# Fitting a minibinder to a Xanthomonas LprI family protein

This site on a Xanthomonas protein of the lysozyme inhibitor LprI family poses a mixed chemical problem. Its helices display alanine, valine and leucine beside glutamines, arginines and acidic residues, so a partner must cover nonpolar surface without stranding polar groups away from water.

Target sequence: MDLATTAQSNACWTKEVAQSQAHLNDYLQAARTRALTDFGLSADAFDAAQAAWRTYSERQCGNVRVLWGTASVALAKAASCRVDLNDQRSHDLWKSYLTYADRTPSIMPEPALRSGK

Starting binder, 83 residues with three helices: QNLYDRMDESDKLWLIFLMVLVVKENAKEAGVKLSKKELMKAVKSFFQMYLFPEEYDPDDPEKPLSSEEFEKLYNKALKKFGQ

Modelled complex:
Amino acid sequence: MDLATTAQSNACWTKEVAQSQAHLNDYLQAARTRALTDFGLSADAFDAAQAAWRTYSERQCGNVRVLWGTASVALAKAASCRVDLNDQRSHDLWKSYLTYADRTPSIMPEPALRSGK
Amino acid sequence: QNLYDRMDESDKLWLIFLMVLVVKENAKEAGVKLSKKELMKAVKSFFQMYLFPEEYDPDDPEKPLSSEEFEKLYNKALKKFGQ
Repeated sequence: MDLATTAQSNACWTKEVAQSQAHLNDYLQAARTRALTDFGLSADAFDAAQAAWRTYSERQCGNVRVLWGTASVALAKAASCRVDLNDQRSHDLWKSYLTYADRTPSIMPEPALRSGK
Repeated sequence: QNLYDRMDESDKLWLIFLMVLVVKENAKEAGVKLSKKELMKAVKSFFQMYLFPEEYDPDDPEKPLSSEEFEKLYNKALKKFGQ
């Protein structure tokens, strides 16, 4: 209880990370469907690009944690890094796969970019 | 639908590893030493609190995720990220 409570007090960004991961997964599912059905992209090509992005994002935010040193600030910065990369990826997928060249409304809403980047 | 069901496994593993680091840092700051079993239990409570916000009950921290199911994810997370 006490350690979970302490982690809870340091962990407001934890909810933001999980929300951004779930949100990205929603856009991924829709983007993959559109890519395969409307653009003729192979599942292997789509999935390989996502896997490469995932490896990059995990390594980048691991490096951010190391850059900020020890203690809670480094963990908060790694979390912020993850949210920022997830939000940017959601937006990139939306732009690439979930819009139309004309004024037809997009398949999903334009995702917000939550951080000030 | 809860956040757990909306996340893929790799996302869950990354988040679990981050939570391990948080709990370890908090224990160090509090001057508390945790066994491996105590650490896993603390991380499980933390994980359930945020990923199952409507189902998690602090008075019954063994639910909604079974200890067996969580331990599988926890061990995978430590293996993937715990170098």

All structures and binding outcomes here are computational, predicted rather than measured. Each round makes one substitution in the current lead, the best binder so far.

## 1. L3→I

The calculation is indifferent to L3→I, in the binder's N-terminal loop. Leucine rests against target A18 and Q19, whereas isoleucine keeps only A18, suggesting that the Q19 contact matters little. The starting design remains the lead.

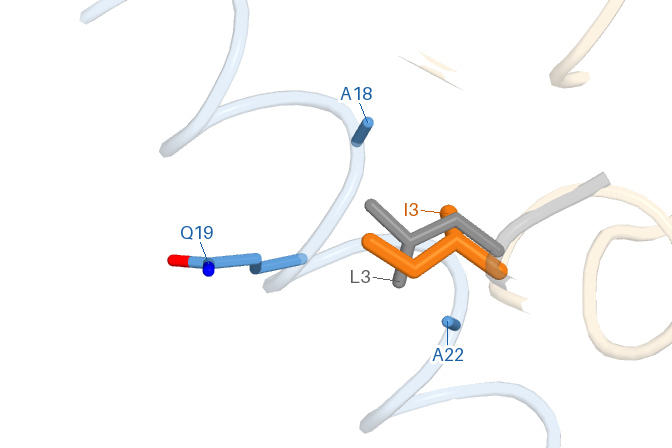
L3→I beside target A18, Q19 and A22, with the old side chain gray, the new one orange and target residues blue. Throughout, dashed lines are the polar contacts of just the one model drawn; the description keeps to bonds found in a majority of the models.

## 2. R6→K

R6→K, in the same loop, is strongly disfavored. Lysine preserves the packing against target A22 and the backbone hydrogen bond to target N25, but loses the salt bridge to target D26. Arginine's longer reach and forked head probably place the charge where lysine cannot.

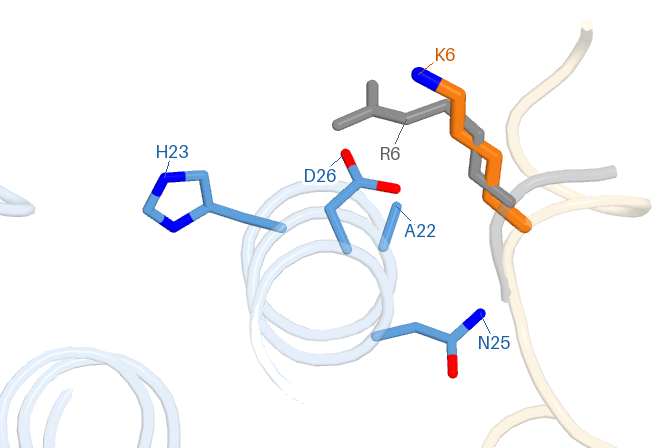
R6→K with target A22, N25 and D26.

## 3. L51→Y

In binder helix 2, L51→Y is heavily disfavored. Leucine only grazes target A18, and the tyrosine variant cannot be placed reliably on the target. The ring may be too bulky, but the contacts do not establish a cause.

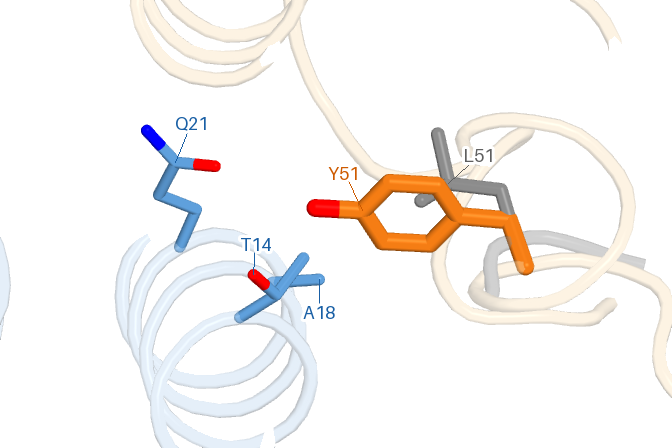
L51→Y laid onto the earlier pose, near target T14, A18 and Q21.

## 4. M7→F

The loop substitution M7→F is strongly disfavored by the calculation. Both side chains contact target A18, Q21 and A22, but binder L3 now loses target A18 and Q19, and binder R6 loses target A22. A rigid ring may displace a loop that flexible methionine lets settle.

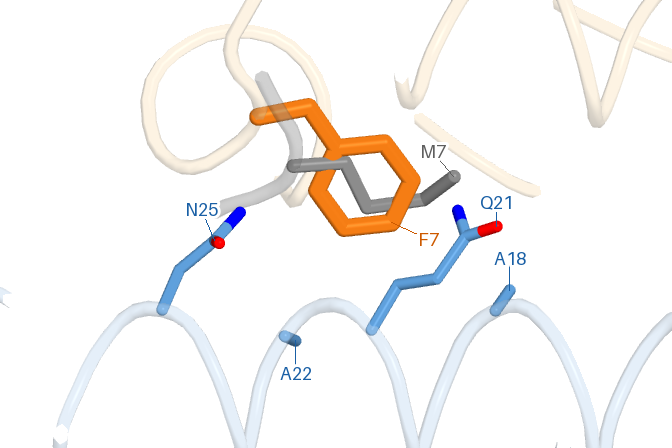
M7→F among target A18, Q21, A22 and N25.

## 5. D11→N

D11→N, in binder helix 1, is disfavored by a wide margin. Aspartate lies against target Q21 and forms a salt bridge with target R54. Asparagine has a similar shape without the charge, and no dependable pose emerges, which suggests that the ion pair matters.

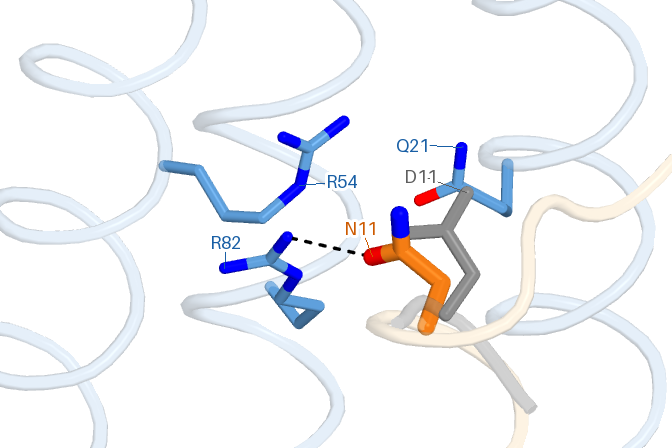
D11→N with target Q21, R54 and R82.

## 6. S10→T

One position earlier, S10→T is neutral. Either side chain leans on target R54, so there seems to be room for the extra methyl but no reward for it. The lead keeps serine.

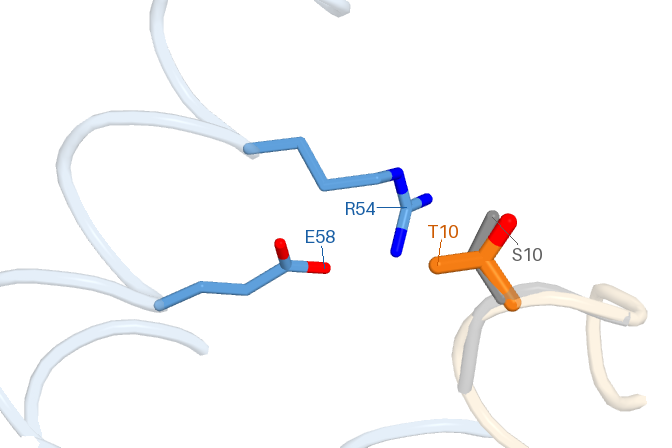
S10→T beside target R54 and E58.

## 7. Y50→F

Y50→F, in binder helix 2, is sharply disfavored. Tyrosine contacts target A11 and K15 and hydrogen-bonds to the backbone of target Q8. Without the hydroxyl, the binder's placement becomes uncertain. A large ring here may need that polar tether to sit properly.

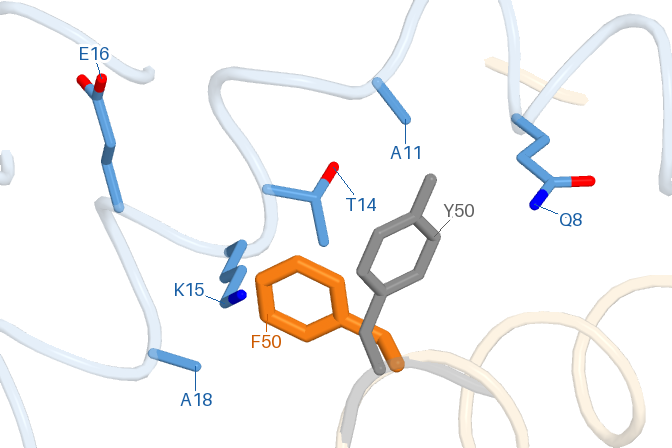
Y50→F laid onto the earlier pose, near target Q8, A11, T14 and K15.

## 8. F46→L

F46→L, a turn earlier in helix 2, is favored and enters the current lead. Leucine keeps target A7 and A11 and exchanges target T14 for Q8, while binder L15 picks up target T14. The smaller side chain plausibly fits more easily against this alanine-bearing face.

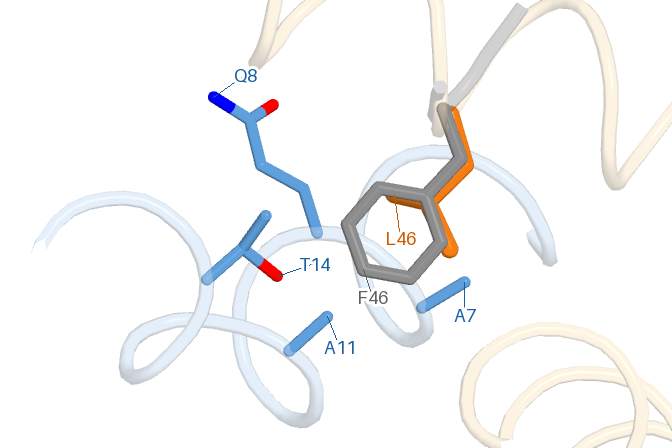
F46→L against target A7, Q8, A11 and T14.

## 9. W14→Q

On the new lead, W14→Q in helix 1 is strongly disfavored. Tryptophan spans target V17 and R82, offering a broad surface suited to both valine and arginine. Glutamine probably cannot replace that surface, and the variant has no trustworthy pose.

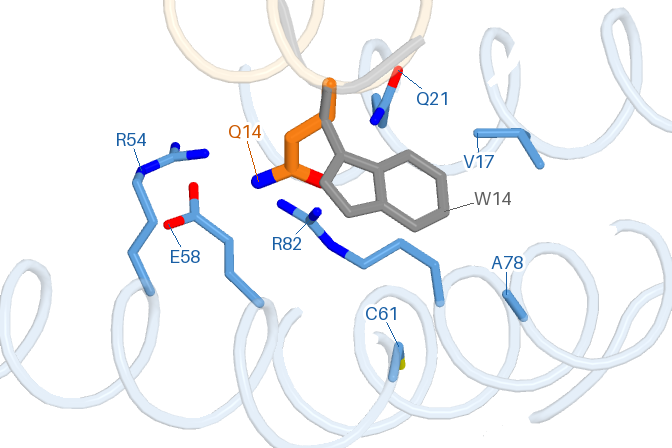
W14→Q laid onto the earlier pose, near target V17, E58 and R82.

## 10. V22→K

Farther along helix 1, V22→K is heavily disfavored. Valine sits among target A7, N10, W13 and L75, while the lysine variant finds no convincing placement. Burying a charge in these largely nonpolar surroundings is the likely cost.

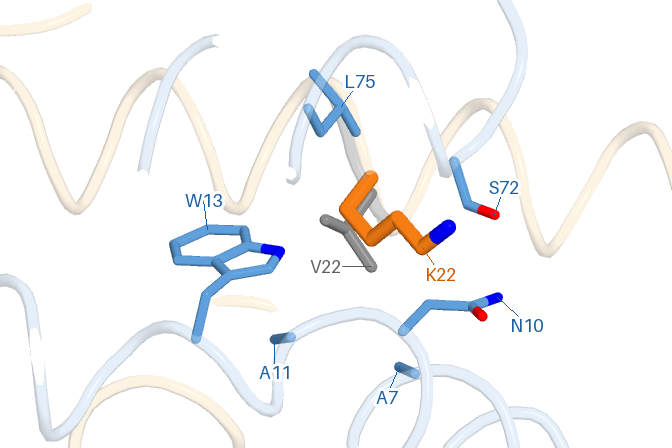
V22→K laid onto the earlier pose, near target A7, N10, W13 and L75.

## 11. Y50→V

Y50→V, in helix 2, is favored by the calculation and joins F46→L in the lead. Tyrosine in the preceding lead touches target Q8, A11 and T14 and hydrogen-bonds to the Q8 backbone; valine touches only target K15. Meanwhile, binder D11 gains a backbone hydrogen bond to target Q21, and binder L15 reaches target A18.

The tyrosine hydrogen bond therefore appears dispensable, at least alongside binder L46. Removing the whole ring may let the helices settle in a way that removing only the hydroxyl does not.

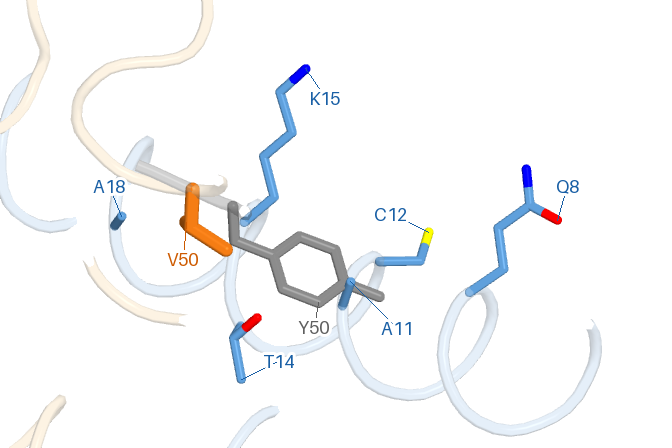
Y50→V with target Q8, A11, T14 and K15.

## 12. D11→M

Back in helix 1, D11→M is disfavored. In the current lead, aspartate pairs with both target R54 and R82. Methionine still touches target Q21 but gives up both salt bridges and the backbone hydrogen bond, apparently with too little in return.

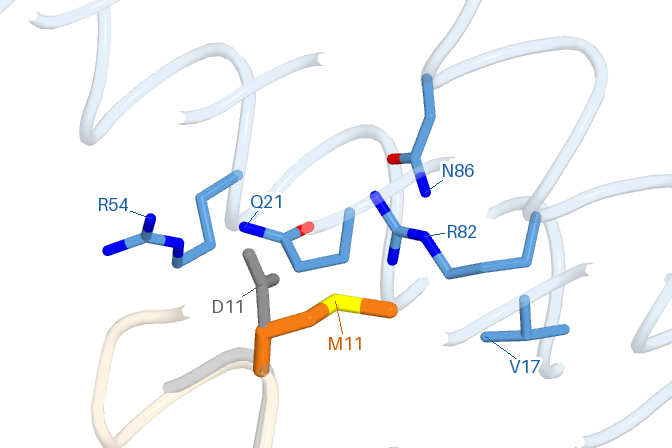
D11→M near target Q21, R54 and R82.

## 13. N26→D

N26→D, toward the far end of helix 1, makes no appreciable difference and is not kept. Asparagine only skims the target, whereas aspartate contacts target T6 and hydrogen-bonds to target N10 and the A7 backbone. The cost of desolvating a carboxylate may cancel those gains.

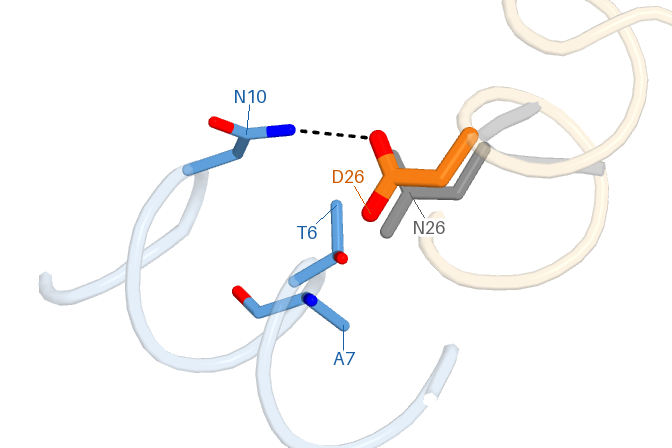
N26→D beside target T6, A7 and N10.

## 14. D8→W

D8→W, in the loop before helix 1, is disfavored by the calculation. Tryptophan trades a salt bridge with target R54 for packing against target R54 and N25 and a hydrogen bond to the latter. Binder D11 also loses its backbone hydrogen bond to target Q21, hinting that the bulky ring disturbs its neighbors.

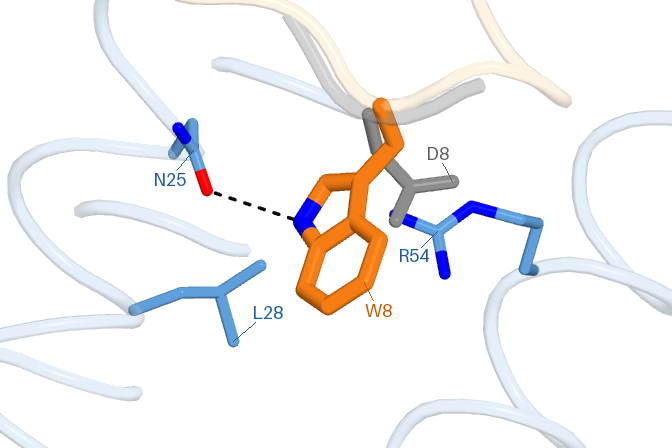
D8→W with target N25, L28 and R54.

## 15. E25→Q

E25→Q, in helix 1, is neither favored nor disfavored, so glutamate stays. Both side chains rest on A71 in a target loop, a contact that seems not to depend on charge.

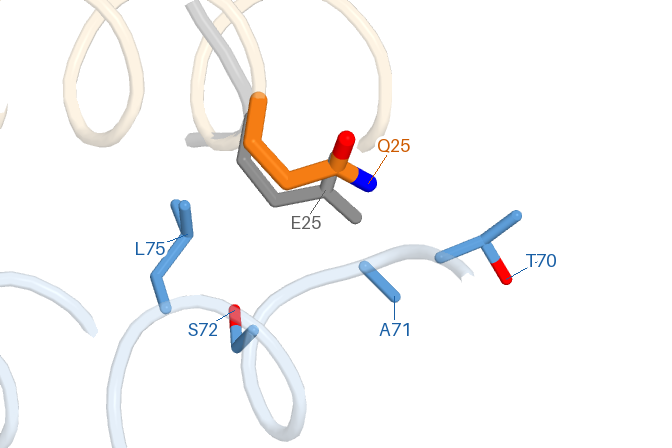
E25→Q beside target T70, A71 and S72.

## 16. D11→F

D11→F, in helix 1, comes out disfavored. Phenylalanine retains the interactions with target Q21 and reaches target L24 and W53, but cannot form either salt bridge. Extra nonpolar contact appears to be a poor exchange for charge pairing here.

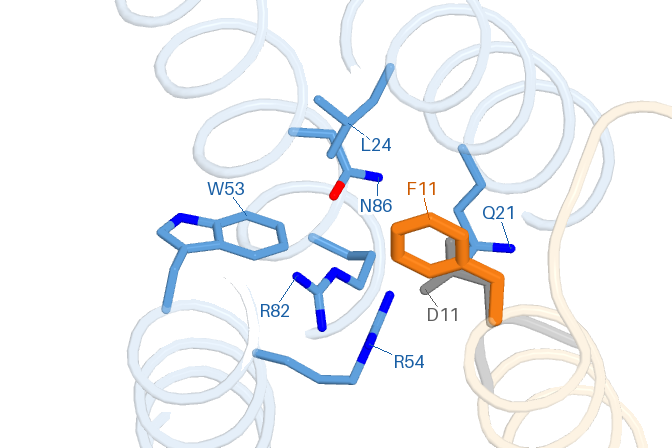
D11→F among target Q21, L24, W53, R54 and R82.

## 17. V22→L

The helix 1 substitution V22→L is neutral and is not carried forward. Valine in this lead only brushes target L75, while leucine contacts target A7, A11, W13 and L75. Losses elsewhere may offset this: binder L18 leaves target L75, and binder D11 loses its backbone hydrogen bond to target Q21.

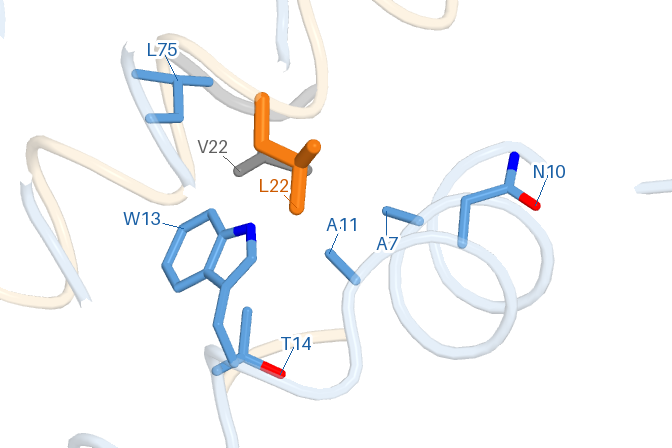
V22→L with target A7, A11, W13 and L75.

## 18. D11→A

D11→A, in helix 1, is disfavored by the calculation. Alanine keeps contact with target Q21 but loses the hydrogen bond and both salt bridges. Small, large and polar replacements all fall short at this position, pointing to the missing charge as their shared defect. The contacts do not explain why asparagine, tried on the starting design, suffers a larger penalty.

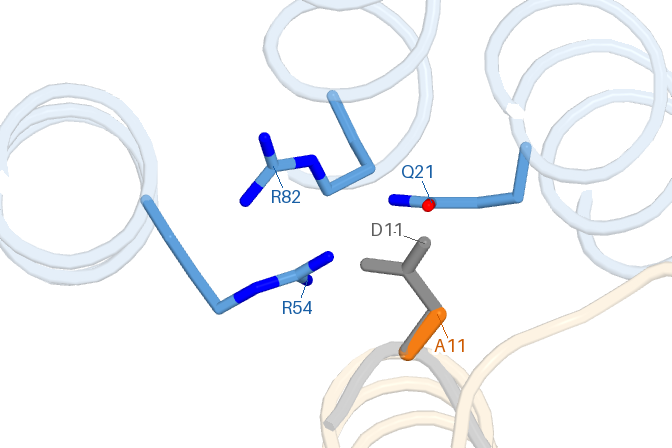
D11→A near target Q21, R54 and R82.

## 19. D8→L

In the N-terminal loop, D8→L leaves the prediction essentially level, and the lead is unchanged. Leucine gives up the salt bridge to target R54 and rests on target N25. Binder S10 gains a hydrogen bond to target R54, while binder D11 loses its bridge to target R82. The charge at binder position 8 thus looks replaceable, making bulk the likelier problem with tryptophan.

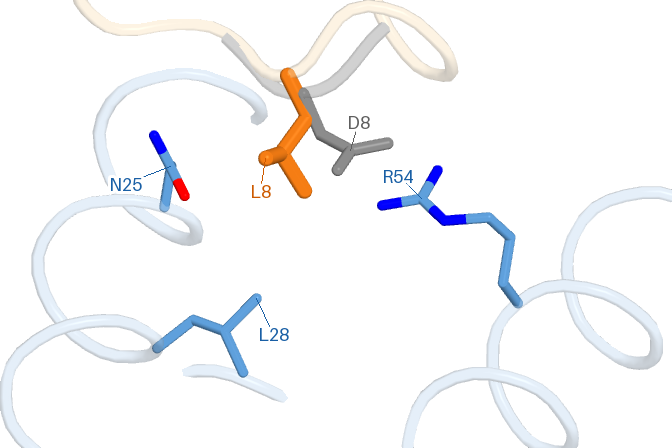
D8→L with target N25, L28 and R54.

## What the target asks of a binder

The best design carries F46→L and Y50→V, and the calculation strongly favors it over the start, with a confidently predicted interface.

Final sequence: QNLYDRMDESDKLWLIFLMVLVVKENAKEAGVKLSKKELMKAVKSLFQMVLFPEEYDPDDPEKPLSSEEFEKLYNKALKKFGQ

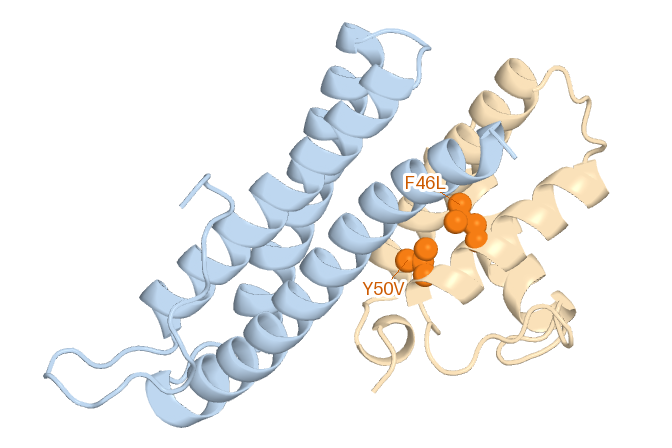
The final complex, with the target pale blue, the binder pale orange and the substituted side chains L46 and V50 as orange spheres.

The predictions favor an interface built around binder helix 1, with aspartate at position 11 facing target R54 and R82, and tryptophan at 14 covering target V17 and R82. Binder L15, L18 and L21 extend the modelled packing over target V17, A18 and L75, though none is tested by substitution. In the binder's N-terminal loop, the preference is for arginine at 6, reaching target D26, and flexible methionine at 7.

On binder helix 2, the calculation prefers modest aliphatic side chains to the aromatics tried: leucine at 46 and 51, valine at 50. Binder positions 3, 10, 25 and 26 tolerate conservative changes, and 8 and 22 accept leucine. The predictions argue against removing the charge at 11, placing lysine at 6 or 22, replacing the ring at 14 with glutamine, or introducing large rings at 7 and 8, even where new contacts appear.